Side-chain swaps in an antibody Fv against Aquifex aeolicus aq_1176

The binder covers a largely acidic surface of strands and loops on aq_1176, an uncharacterized protein from Aquifex aeolicus. Lysines, histidines and hydrophobic side chains lie among its carboxylates. All structures and binding outcomes here are computed predictions, untested by experiment.

Target sequence: MATKAIPKEQWEKYFDNLSKNLPAVEVQLEVVDKEIGDQVEVEYSPLLGLSYDPKDDVFEIQFRETHDHLIYHPKEIYVEEEDGKITTIEVVDKEGTRYILRIKPAIPLPE

Starting Fv: VH: QITLKESGPTLVKPTQTLTLTCTFSGFPSSGSIKGVSWIRQPPGKALEWLALIDSDDDKYNNPSLKSRLTVTKDTSKNQVVLTMTNMDPVDTATYYCARPNPFQQAPYWGQGTLVTVSS VL: DIQMTQSPSSLSTSVGDRVTITCRASQGIRSLLAWYQQKPGKAPKLLIYEVSNRASGVASRFSGSGSGTDFTFTISSLQPEDVATYFCQQQRLDIYTFGQGTKLEIK

The prefixes H: and L: mark the binder's heavy and light chains, and unprefixed residues belong to the target. Numbering is sequential along each chain.

In the starting model, H:K34 and H:R99 form salt bridges with D33 and E35, respectively, while H:D54 and H:D58 pair with K94. CDR-H3 covers V31 and I36, and CDR-L1 lies against L70 and Y72. Each variant is made from and compared with the baseline, the best design up to that point.

(1) Binding under H:Q104R is predicted to improve. The CDR-H3 glutamine has no steady target contact, whereas arginine forms a salt bridge with E41. The pose shifts, bringing CDR-L3 against Y72 and drawing H:P102 away from D33 and I36. Added positive charge plausibly suits this acidic surface, though the repositioning may also contribute. This variant becomes the baseline.

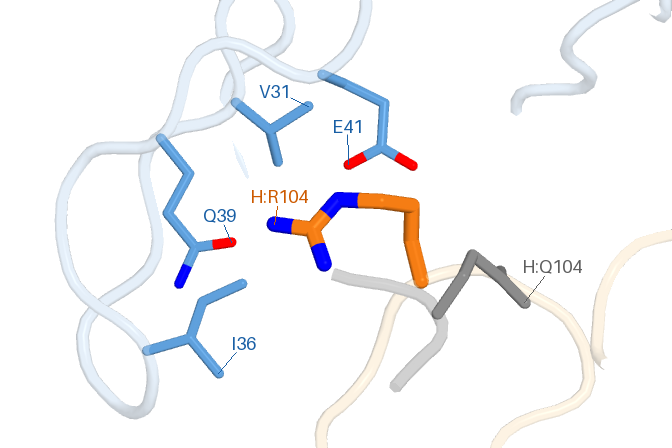
H:Q104R is shown with V31, I36, Q39 and E41, with the old side chain gray, the new one orange and target residues blue. Only one of the repeated predictions is pictured each time, with dashes for its possible hydrogen bonds; a bond that most other predictions lack is treated as absent in the text.

(2) For L:R30K/L:L93T, predicted binding holds steady. In CDR-L1, arginine pairs with D53, D56 and E60 and touches L70, while lysine retains only E60. In CDR-L3, threonine keeps leucine's backbone hydrogen bond to Y72. A shift in pose adds heavy-chain packing against E35 and I36, which may offset the lost salt bridges. The baseline is unchanged.

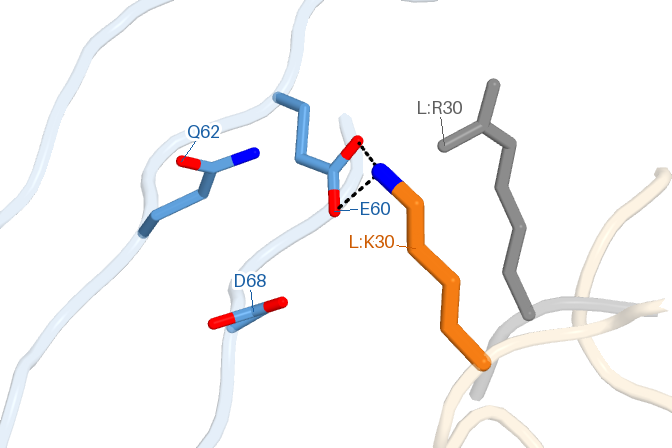
L:R30K is shown with E60, Q62 and D68, with the old binder superposed on the new pose.

(3) H:N101G/L:L93S is predicted to benefit binding. Neither asparagine nor glycine at H:101 in CDR-H3 contacts the target steadily, and serine at L:93 gives up the backbone bond to Y72. Neighboring H:P102, however, gains packing against V31 and I36 and a backbone hydrogen bond to Y99. Glycine may let the loop settle onto this hydrophobic patch, but the effects of the swaps cannot be separated. Both are carried forward.

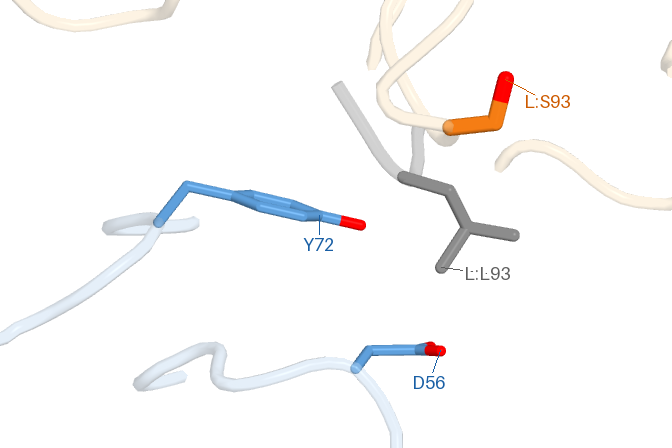
L:L93S is shown with D56 and Y72.

(4) Under H:P28K, modelled binding is preserved. The CDR-H1 proline rests against E35, whereas lysine makes a backbone hydrogen bond to target K34 and finds no salt-bridge partner. H:K34 loses packing against E35 and E95, and H:S55 loses a hydrogen bond to E95. The changes appear to balance, and the swap is not kept.

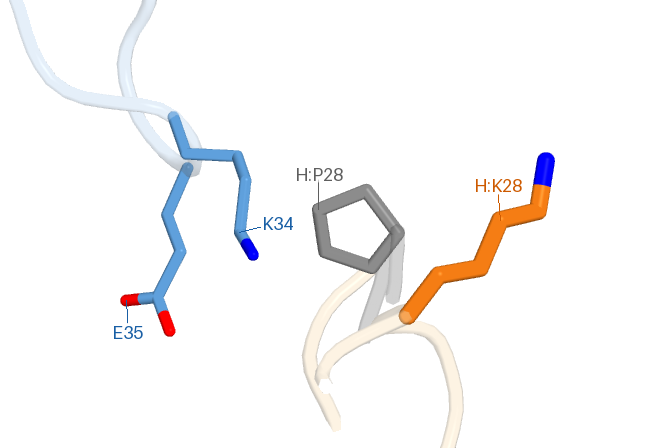
H:P28K is shown with target K34 and E35.

(5) For H:P28W/L:D94F, predicted binding deteriorates sharply. In the baseline, H:P28 touches E35 and L:D94 in CDR-L3 hydrogen-bonds to H73. The variant cannot be placed reliably on the target, so its contacts offer no explanation. Bulky aromatics may fit poorly at one or both of these polar sites. The baseline stands.

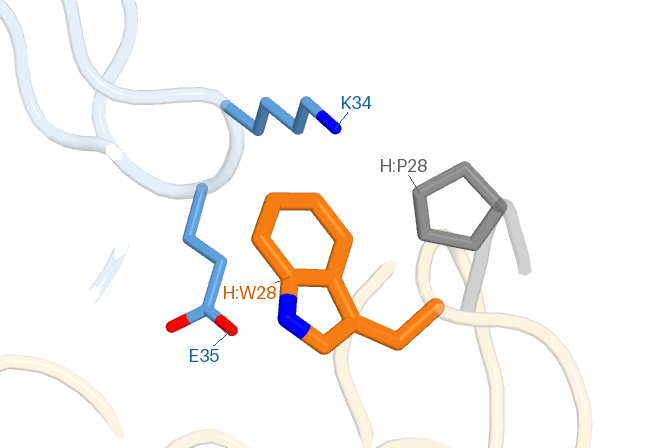
H:P28W is shown with target K34 and E35, with the old binder superposed on the new pose.

(6) H:D58E/H:F103K is predicted to be detrimental to binding. Glutamate at H:58 in CDR-H2 preserves the salt bridge with K94. In CDR-H3, phenylalanine lies against V31, E41 and Y99, and lysine trades this packing for a salt bridge with E41 and a hydrogen bond to H69. H:P102 also loses its packing against Y99. The new polar contacts probably fail to repay the lost hydrophobic cover, although the glutamate may share the cost. Neither swap is kept.

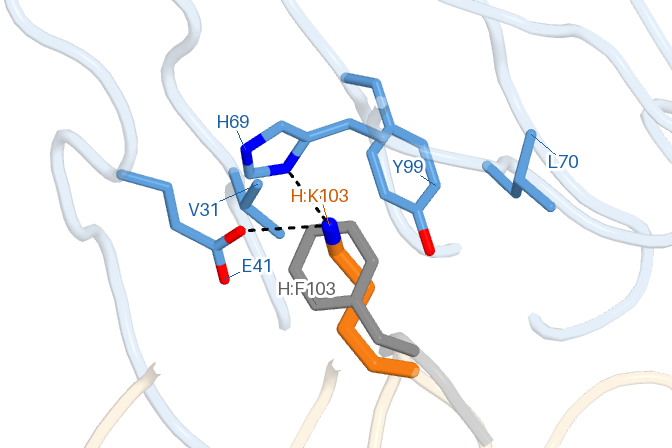
H:F103K is shown with V31, E41, H69, L70 and Y99.

(7) Binding under H:S32T/H:G35A is computed to improve. Both positions lie in CDR-H1, where H:32 has no steady target contact before or after. Alanine keeps glycine's backbone hydrogen bond to E95, while H:S55 gains packing against E95 and loses its bond to the K94 backbone. A closer fit around E95 is possible, but these small changes do not clearly explain the gain. Both swaps enter the baseline.

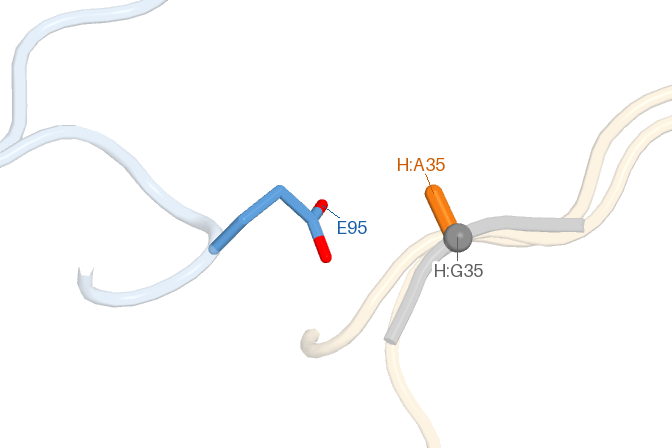
H:G35A is shown with E95.

(8) For H:K34N/H:A35N, expected binding weakens. Asparagine at H:34 hydrogen-bonds to E35 and keeps the bond to the E95 backbone, but lacks lysine's salt bridge with D33. Asparagine at H:35 bonds to E95 through its side chain in place of its backbone. Although H:R99 picks up D33, H:P102 comes away from I36. Lost charge or crowding beside E95 could account for the decline, and the baseline is retained.

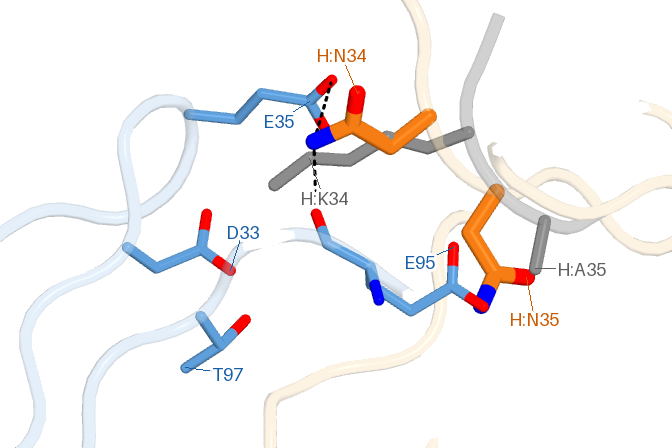
H:K34N/H:A35N is shown with D33, E35, E95 and T97.

(9) H:P107I/L:Q91G is predicted to favor binding. In CDR-H3, isoleucine reaches I36, where proline has no steady contact. In CDR-L3, glycine loses glutamine's backbone bond to Y72, but adjacent L:R92 gains a hydrogen bond to that tyrosine. L:E50 gains packing against H69, and L:D94 releases H73. Fuller burial of I36 is a reasonable explanation, though the light-chain adjustment may matter as well. Both swaps are carried forward.

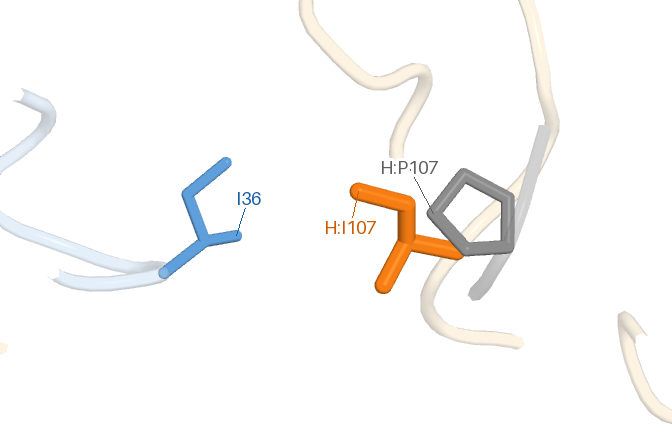
H:P107I is shown with I36.

(10) Under H:P100I/L:V51I, modelled binding is impaired. Isoleucine at L:51 in CDR-L2 touches H67, a contact that valine lacks. H:100 has no steady target contact in either form, yet nearby H:P102 leaves V31 and meets T97, and H:D56 switches from K75 to K94. The proline may help shape CDR-H3, although this pair does not isolate its role. The baseline is unchanged.

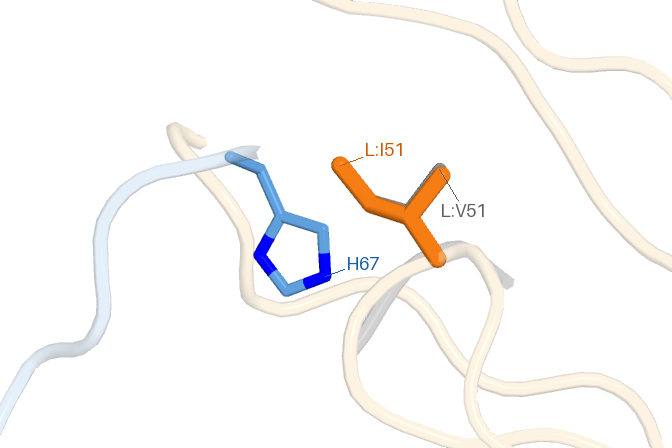
L:V51I is shown with H67.

(11) For H:A35G/H:R104Q, which restores two starting residues, predicted binding deteriorates. Glycine keeps the backbone bond to E95 but loses alanine's packing there, and H:S55 also stops packing against E95. In this baseline H:R104 lies against Y72, with no salt bridge to E41, and glutamine does the same. The decline agrees with variants 1 and 7 and may reflect a looser fit at E95, reduced positive charge or both. Neither reversion is kept.

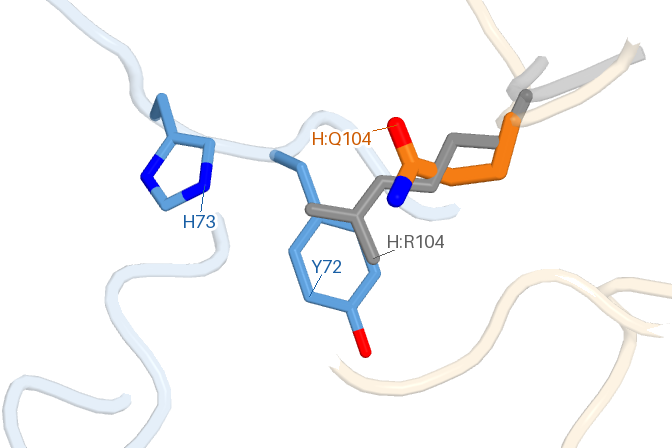
H:R104Q is shown with Y72 and H73.

(12) H:K34A/H:A35K is predicted to be strongly detrimental to binding. Alanine at H:34 only grazes E35, losing the D33 salt bridge and the bond to the E95 backbone. Lysine at H:35 rests against E95 without a salt bridge or alanine's backbone bond, and CDR-H2 loses contacts with K75 and K94. Since net charge is unchanged, the placement of the lysine appears to matter. The baseline stands.

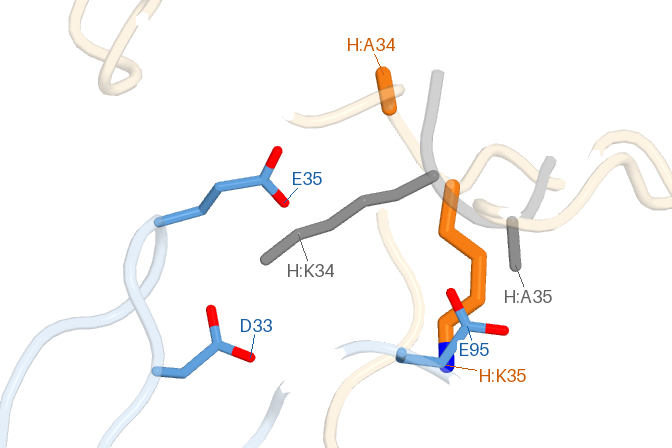
H:K34A/H:A35K is shown with D33, E35 and E95.

(13) Binding under H:S55K/H:R104W is predicted to be severely impaired. In CDR-H2, lysine keeps the backbone bond and packing at E95 but loses serine's side-chain hydrogen bond, with no salt bridge in return. Tryptophan merely brushes Y72 and H73, whereas arginine sits against Y72. H:K34 also loses its bond to the E95 backbone, and H:D56 separates from K75. Either new side chain may be too bulky for its site, and neither is kept.

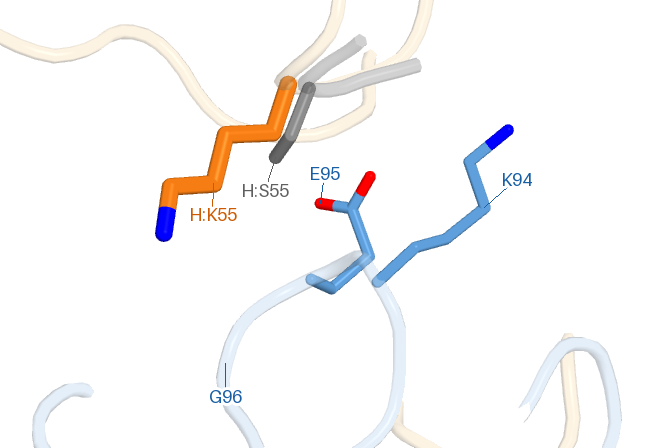
H:S55K is shown with K94, E95 and G96.

(14) For H:S55H/L:E50N, computed binding declines. Histidine adds contacts with K94 but, like lysine, lacks serine's side-chain bond to E95. In CDR-L2, asparagine removes a negative charge close to E41 and still hydrogen-bonds to H69, yet loses the backbone bond to H67 and the packing against H67 and H69. The losses seem to outweigh any relief of repulsion, and the baseline is retained.

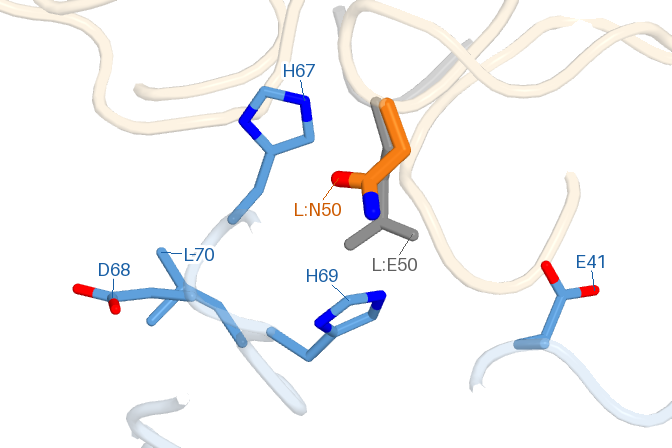
L:E50N is shown with E41, H67, D68, H69 and L70.

The best design overall is variant 9, which carries H:S32T/H:G35A/H:N101G/H:Q104R/H:P107I/L:Q91G/L:L93S. Its predicted binding is far better than that of the starting Fv, and its interface is modelled with moderate confidence.

Final Fv: VH: QITLKESGPTLVKPTQTLTLTCTFSGFPSSGTIKAVSWIRQPPGKALEWLALIDSDDDKYNNPSLKSRLTVTKDTSKNQVVLTMTNMDPVDTATYYCARPGPFRQAIYWGQGTLVTVSS VL: DIQMTQSPSSLSTSVGDRVTITCRASQGIRSLLAWYQQKPGKAPKLLIYEVSNRASGVASRFSGSGSGTDFTFTISSLQPEDVATYFCQQGRSDIYTFGQGTKLEIK

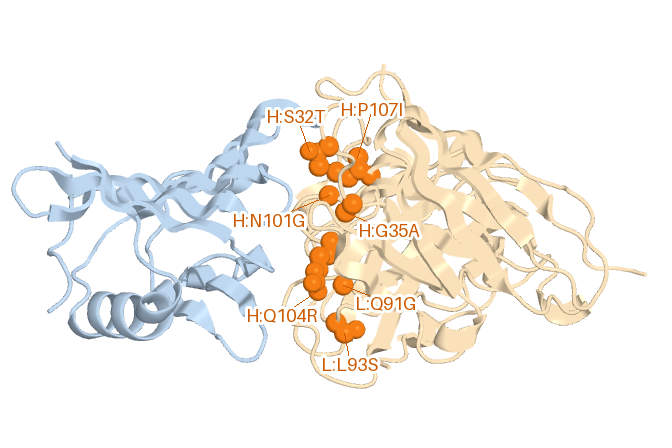
The final complex is shown with the target pale blue, the binder pale orange and side chains that differ from the start as orange spheres.

The predictions favor a binder that combines hydrophobic cover with well-placed charges. In CDR-H3, nonpolar or aromatic side chains at H:P102, H:F103, H:I107 and H:Y108 cover V31, I36 and Y99. Basic H:K34 and H:R99 meet D33 and E35, and the CDR-H2 aspartates meet K75 and K94. Beside E95, the models prefer small residues, alanine at H:35 and a hydrogen-bonding serine at H:55. Arginine at H:104 is the only gain isolated by a single swap, although its partner varies. On the light chain, L:R30 pairs with E60 and D68, L:R92 pairs with D56, L:L32 covers L70 and Y72, and L:E50 engages H67 and H69.

The warnings come from paired swaps and are therefore tentative for any one position. The predictions argue against removing the lysine at H:34 or the proline at H:100, enlarging H:35 or H:55, replacing the ring at H:103 with a charge, and placing large aromatics at H:28, H:104 or L:94.